User: The target is a helix-turn-helix domain protein from Spirochaetales: MSSVDIRKIFGENVKYYRKKSGMSQEQFAEKLEISPNHLSVIETGGKFVTYKLLERIVAAFDVMPAALFFTPGTASFDDTLQNKINSIIKEELETATLEISKRLAKL

The starting binder is a nanobody, numbered sequentially along its chain: QVQLQESGGGLVQAGGSLRLSCAVSGSSVRLIRYDWYRQAPGKQRELVASLFGKDITNYADSVKGRFTITRDNAKNTVYLQMNSLKPEDTAVYYCHAEADPAFVPYGELDYWGQGTQVTVSS

Predicted starting complex, target first:
Amino acid sequence: MSSVDIRKIFGENVKYYRKKSGMSQEQFAEKLEISPNHLSVIETGGKFVTYKLLERIVAAFDVMPAALFFTPGTASFDDTLQNKINSIIKEELETATLEISKRLAKL
Amino acid sequence: QVQLQESGGGLVQAGGSLRLSCAVSGSSVRLIRYDWYRQAPGKQRELVASLFGKDITNYADSVKGRFTITRDNAKNTVYLQMNSLKPEDTAVYYCHAEADPAFVPYGELDYWGQGTQVTVSS
């Protein structure tokens, strides 16, 4: 049974939201007023953050603090399997909706 | 359910300005990213501008310095200010939003408006 590594979970979430924002490590480090090397170590889980730096990260992303501790690989963060599952569900619902609309149009 | 409704498109002379609006309604999900895409006839849909969180913006090189994406939280509306318009900016413009996946494990993550036509005459 693997142990929970909070620094790795946090780092992976910081990296995830940074990439979603379109910022490079250099751009985000500048926004946080830290060095790019410091940010890189945080994102890889090598170092955690002070509460003040945490607050700056939360403010920069404008997310609930809890989002930074949501476990990667659960429903929304597994960008391979879960994304494939969500895409299949979406496609099947869209197909069903279109078919229902076609049948209603023939009434 | 999240609904996006664009407005403000139309016909404008080259060098003119338009402001597109995207009204966001009907949502209990937290949205973290707003985008404007455009699609010209016979071309692929392309990202024009994005807004992540409060103030993190990105622009396509072709519009940088001319277009500005903003959000009015009180009106729950996203804007695209388009200045110094060129005939090459002629396209259907689409509003797009993305939900925060941390809180939507099995729901819709992407939402699209119906589009608004922008035509820039020379």

Reply: All structures and outcomes here are computed predictions rather than laboratory measurements.

User: The first trial is Asn58Lys. In the binder's CDR2, Asn58 hydrogen-bonds to the backbone of target Ser21. Is the variant predicted to bind more tightly or more loosely?

Reply: More loosely, the prediction says. Lys58 finds no stable partner and the pose shifts. Lysine is probably too long and flexible to keep asparagine's short-range bond.

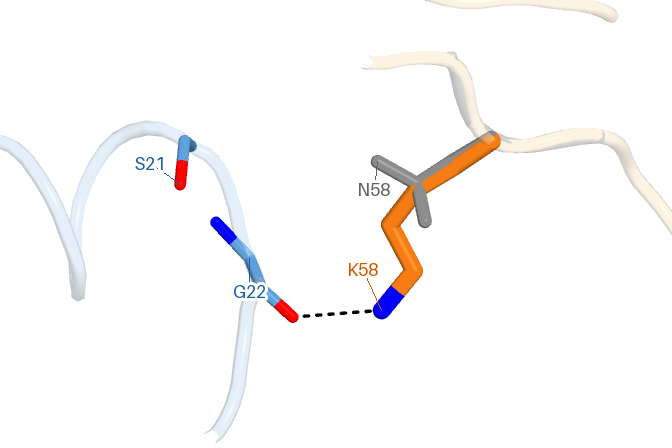
Asn58Lys near Ser21 and Gly22, with the old side chain gray, the new one orange and target residues blue. Here and below, any dashes link polar atoms that lie close in one sampled model; the description keeps to bonds found in a majority of the models.

User: In Phe52Ile+Ala102Gly, CDR2's Phe52 starts against target Tyr17, Lys20, Ser21 and Phe61, and CDR3's Ala102 against target Ala67 and Phe70. Is this modelled as a weaker or stronger partner?

Reply: Far weaker, it appears from the model, which cannot place the binder reliably. Both mutations remove nonpolar surface, and this trial cannot separate their effects.

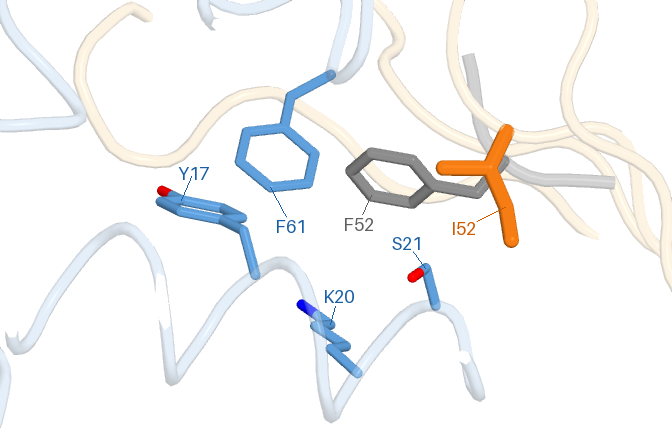
Phe52Ile beside target Tyr17, Lys20, Ser21 and Phe61.

User: Does Asn58Tyr+Asp100Leu improve predicted binding? Asn58 holds the target's Ser21 backbone, while Asp100 in CDR3 rests on target Tyr17 and hydrogen-bonds to it.

Reply: No, predicted binding declines sharply, with no dependable pose. Leucine's side chain cannot hydrogen-bond and tyrosine is much bulkier than asparagine, so either could be responsible.

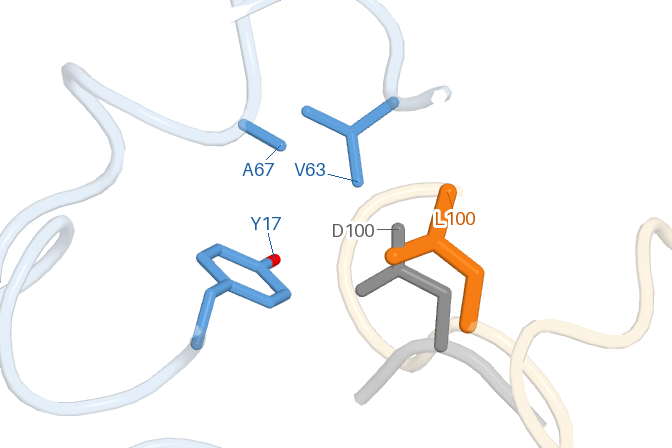
Asp100Leu overlaid on the parent pose, with target Tyr17, Val63 and Ala67.

User: How does Phe52Gln+Glu98Ser look? Phe52 sits in the target's patch around Tyr17 and Phe61, and CDR3's Glu98 forms a salt bridge with target Lys20.

Reply: Very poor; modelled binding deteriorates greatly and the placement is uncertain. Losing both a ring and a charge pair plausibly loosens the hold around Lys20.

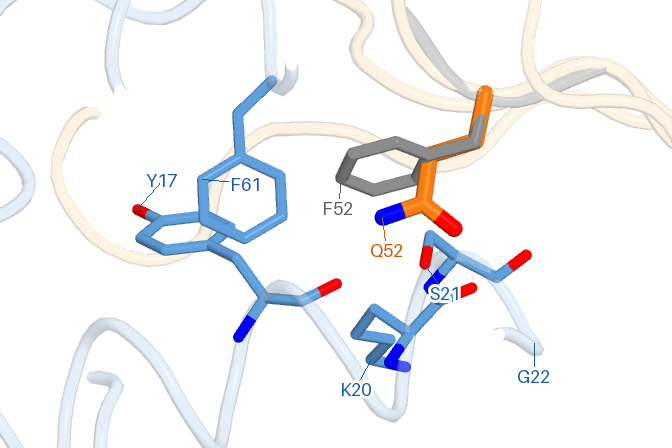
Phe52Gln overlaid on the parent pose, with target Tyr17, Lys20, Ser21 and Phe61.

User: Is computed binding preserved in Arg33Lys+Leu109Arg? Arg33 in CDR1 hydrogen-bonds to the backbone of target Lys20, and Leu109 in CDR3 has no regular contact.

Reply: Preserved and improved, by prediction, so both mutations enter the parent sequence. Lys33 lies against Lys20, Arg109 grazes target Thr74 and Gln82, and the binder's Pro105 gains a backbone hydrogen bond to Gln82. CDR3 may settle better, but neither mutation can be credited alone.

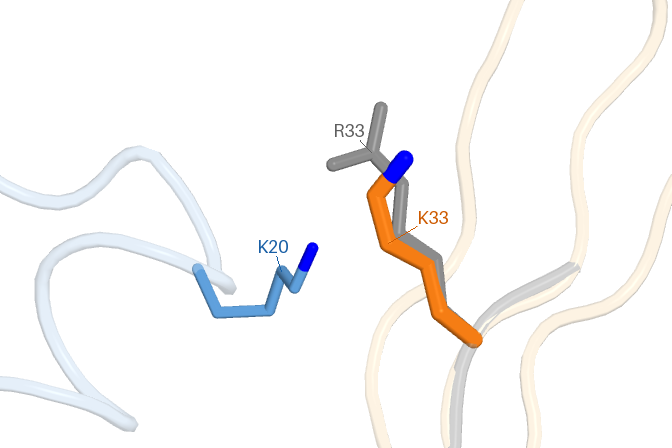
Arg33Lys beside target Lys20.

User: With Ala102Gly+Tyr106Phe, is predicted binding tighter or looser than for the new parent sequence? Ala102 touches target Ala67 and Phe70, and CDR3's Tyr106 leans on target Gln82.

Reply: Much looser, according to the model. Gly102 only brushes target Tyr17 and Phe70, Phe106 has no lasting contact, and Pro105 loses its bond to Gln82. Removing a methyl and a hydroxyl may unsettle the loop, which glycine also makes more flexible.

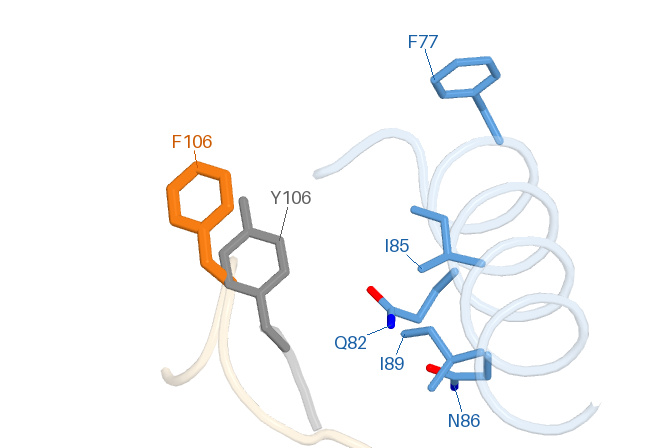
Tyr106Phe near target Phe77, Gln82, Ile85, Asn86 and Ile89.

User: Is Ala102Phe, at that same spot against target Ala67 and Phe70, expected to make a weaker or stronger partner?

Reply: A stronger one, computationally, and it joins the parent sequence. Phe102 covers target Met64, Ala66, Ala67 and Phe70. The binder's Phe103 gives up Ala67 and Phe70, while Pro105 now meets Phe70. The ring likely fills hydrophobic space that alanine leaves open, as the target's small helical alanines allow a large neighbor.

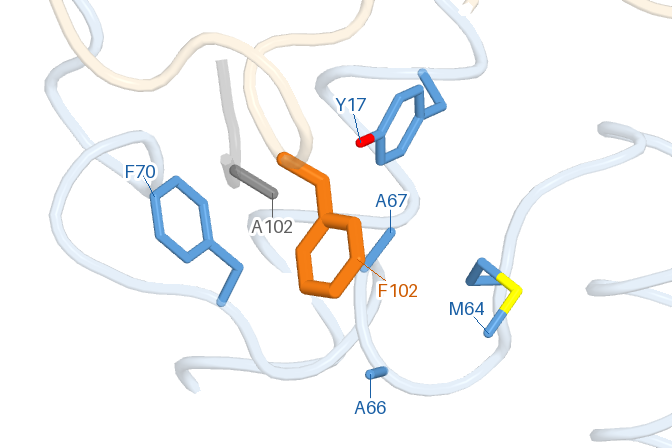
Ala102Phe with target Tyr17, Met64, Ala66, Ala67 and Phe70.

User: Does Phe102Lys, replacing the ring on that Met64-to-Phe70 patch, improve modelled binding?

Reply: No, computed binding declines steeply. Lys102 turns to hydrogen-bond with target Asn13 and lie against Tyr16, Tyr17 and Phe70. The binder's Arg30 and Lys54 rearrange their contacts, and Lys33 and Glu98 stop packing against target Lys20. The nonpolar patch probably rejects a charge, and the new bonds do not compensate.

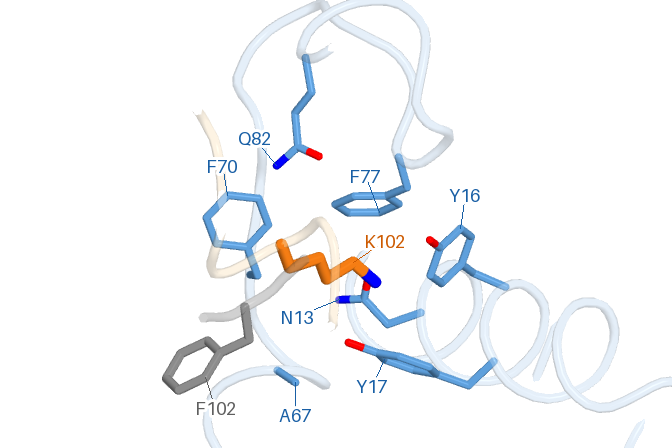
Phe102Lys with target Asn13, Tyr16, Tyr17, Ala67 and Phe70.

User: How does Lys33Glu+Tyr106Ser look? In the parent sequence, Lys33 rests on target Lys20 and Tyr106 on target Asn86.

Reply: Very poor: predicted binding falls far, and no trustworthy pose emerges. Glutamate might seem suited to Lys20, but it would add negative charge near the binder's own Glu98. Losing the tyrosine ring could equally be the cause.

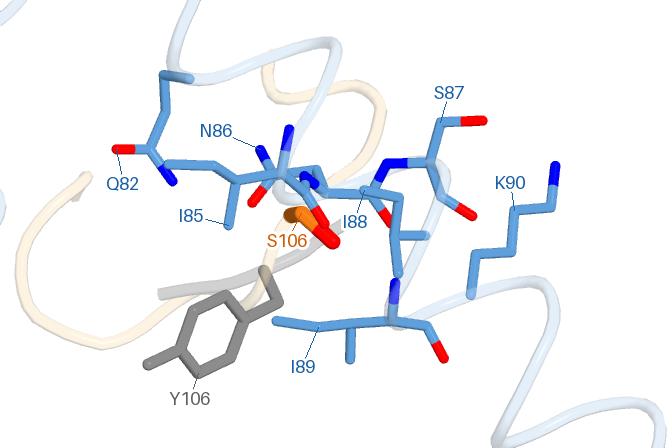
Tyr106Ser overlaid on the parent pose, with target Gln82, Asn86 and Lys90.

User: Is predicted binding preserved with Arg30Lys? CDR1's Arg30 currently forms a salt bridge with target Asp62.

Reply: Yes, essentially preserved in the prediction, and the parent sequence keeps arginine. Lys30 retains the bridge and hydrogen-bonds to the Asp62 backbone, suggesting that either positive side chain suits this loop residue.

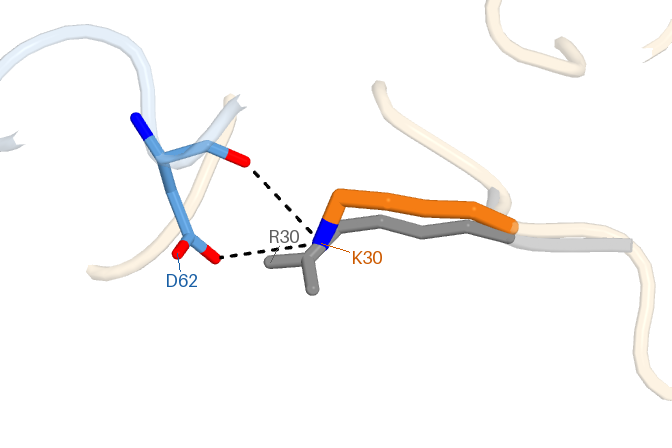
Arg30Lys beside target Asp62.

User: Is Gly53Glu+Phe102Trp predicted to bind more tightly or more loosely? CDR2's Gly53 skims target Phe61 and Asp62, and Phe102 covers target Met64, Ala66, Ala67 and Phe70.

Reply: Far more loosely, the model expects, and it settles on no clear pose. Glutamate could repel Asp62, or tryptophan could be too large for the patch.

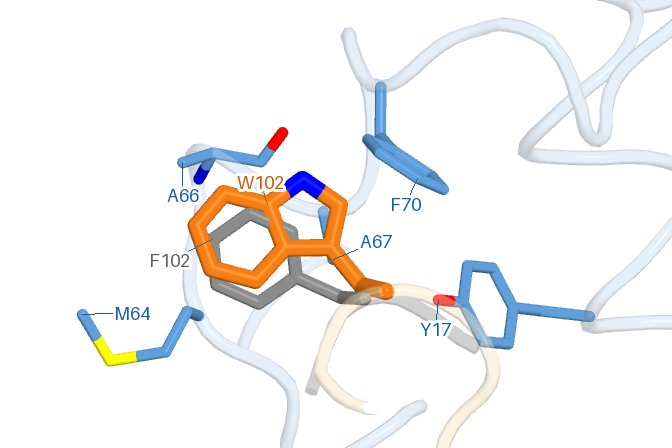
Phe102Trp overlaid on the parent pose, with target Met64, Ala66, Ala67 and Phe70.

User: Starting from those same contacts, is Gly53Asn+Phe102Tyr modelled as a weaker or stronger partner?

Reply: Weaker, it appears from the prediction. Tyr102 keeps the ring's contacts, and Asn53 presses on target Asp62 and hydrogen-bonds to the Phe61 and Asp62 backbone, but the pose shifts. Fitting in a side chain at 53 or a hydroxyl at 102 may cost more than these bonds return.

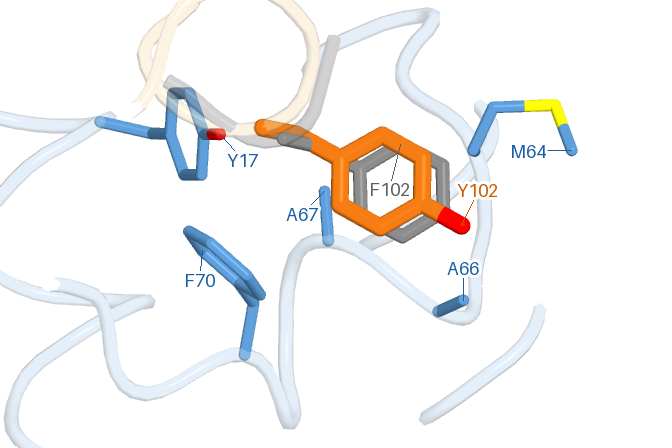
Phe102Tyr with target Met64, Ala66, Ala67 and Phe70.

User: Does Arg30His+Gly107Ile improve computed binding? Arg30 pairs with target Asp62, and CDR3's Gly107 has no consistent contact.

Reply: No, modelled binding declines heavily. His30 bonds to the Asp62 backbone without a salt bridge, Ile107 meets target Asn86, and Glu98 stops packing against target Lys20. The lost charge or a stiffer CDR3 could explain it.

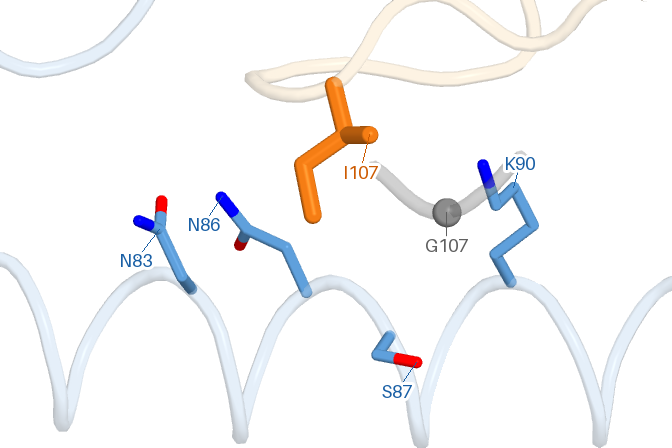
Gly107Ile near target Asn83, Asn86, Ser87 and Lys90.

User: How does Phe102Met look, on the target's Met64, Ala66, Ala67 and Phe70?

Reply: Unremarkable, with predicted binding about unchanged, so phenylalanine stays. Met102 keeps those contacts except Met64. The patch seems to need nonpolar bulk more than an aromatic ring.

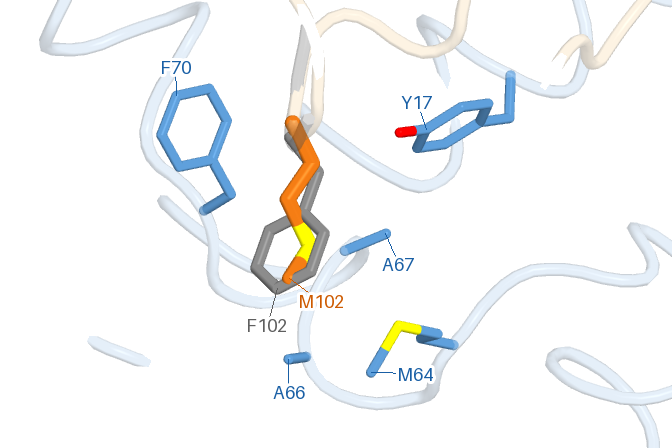
Phe102Met with target Met64, Ala66, Ala67 and Phe70.

User: Is modelled binding preserved in Pro105Ser? This CDR3 proline lies against target Phe70.

Reply: No, it is predicted to be reduced. Ser105 makes no persistent contact. Proline probably supplies both a nonpolar face and rigidity to the loop.

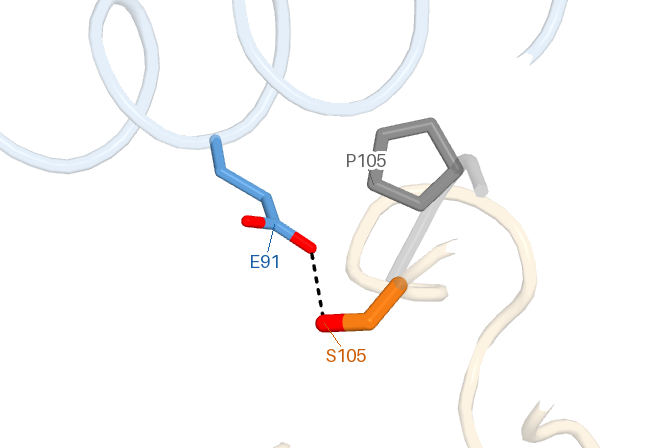
Pro105Ser, shown with target Glu91.

User: Is Phe52Ile alone expected to bind more tightly or more loosely? In the parent sequence, the ring still contacts target Tyr17, Lys20, Ser21 and Phe61.

Reply: Far more loosely in the model, without a credible pose. This time the loss belongs to position 52. Isoleucine is hydrophobic too, so the ring's reach and flat shape probably matter among these helical residues.

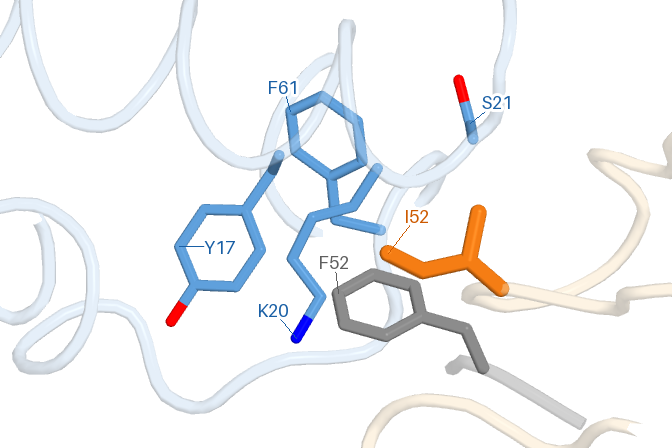
Phe52Ile among target Tyr17, Lys20, Ser21 and Phe61.

User: Is Asp55Glu+Phe103Thr predicted to be a weaker or stronger partner? CDR2's Asp55 only just reaches target Lys31, and CDR3's Phe103 sits on target Met64.

Reply: Weaker, by computation. Glu55 forms a salt bridge with Lys31, but Thr103 hardly meets Met64, and Glu98 no longer packs against target Lys20. The lost packing may outweigh the charge pair.

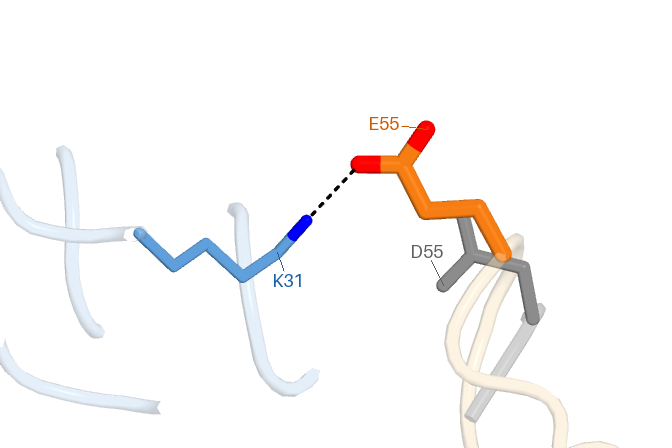
Asp55Glu beside target Lys31.

User: Does Arg30Lys+Ile32Val improve modelled binding? Arg30 pairs with target Asp62, and CDR1's Ile32 rests on target Tyr17.

Reply: No, predicted binding declines. Lys30 keeps the bridge and adds the backbone bond, but Val32 leaves Tyr17 and just grazes target Phe61 and Val63, while Phe102 loses target Met64. Since Arg30Lys alone is neutral, the shorter valine is the likely cause.

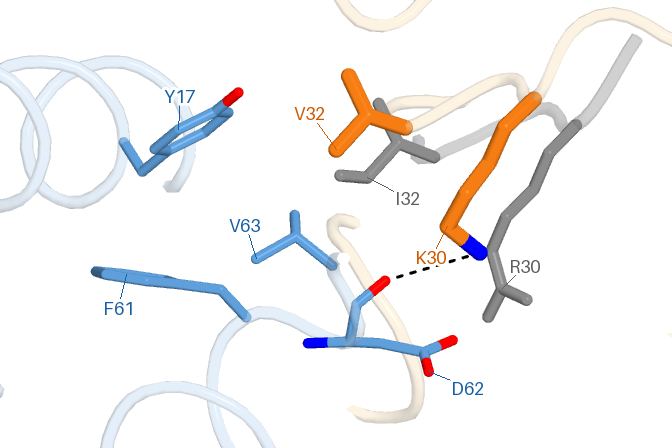
Arg30Lys+Ile32Val with target Tyr17, Phe61, Asp62 and Val63.

User: How does Pro101Arg look? Pro101 in CDR3 lies against target Tyr16.

Reply: Promising: predicted binding improves, and the mutation is kept. Arg101 retains Tyr16, reaches target Phe70 and hydrogen-bonds to target Asn13. These resemble the contacts of Lys102, but here they probably help because Phe102 still fills the nonpolar patch.

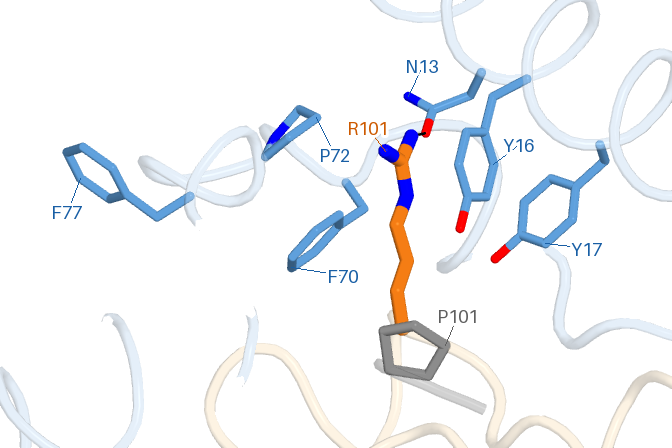
Pro101Arg with target Asn13, Tyr16, Tyr17 and Phe70.

User: Which design is best overall?

Reply: Arg33Lys+Pro101Arg+Ala102Phe+Leu109Arg has a confidently modelled interface and is predicted to bind far better than the start. Its sequence is: QVQLQESGGGLVQAGGSLRLSCAVSGSSVRLIKYDWYRQAPGKQRELVASLFGKDITNYADSVKGRFTITRDNAKNTVYLQMNSLKPEDTAVYYCHAEADRFFVPYGERDYWGQGTQVTVSS

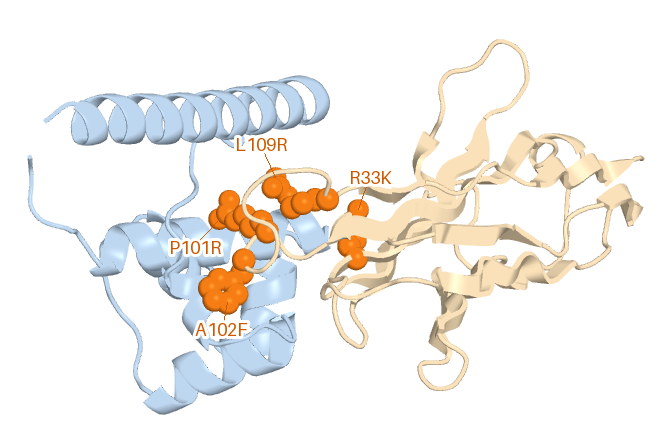
The final complex, with the target pale blue, the binder pale orange and side chains that differ from the start as orange spheres.

User: What does this target want from a binder?

Reply: The predictions favor two nonpolar anchors: phenylalanine at binder position 52, against target Tyr17, Lys20, Ser21 and Phe61, and phenylalanine or methionine at 102, over target Ala66, Ala67 and Phe70. Beside them, they favor arginine at 101 for target Asn13 and Tyr16, proline at 105 for Phe70 and, less certainly, the binder's Ile32 and Phe103.

Around these, they favor asparagine at 58 for the target's Ser21 backbone and a positive side chain at 30 for Asp62. Binder Asp55, Glu98 and Asp100 pair with target Lys31, Lys20 and Tyr17 respectively, though none is tested alone.

They argue against giving up the ring at 52, placing lysine at 58 or 102, or trading established packing for extra polar contacts. Replacing Gly53, Tyr106 or Gly107 also looks risky, but that evidence comes only from paired mutations.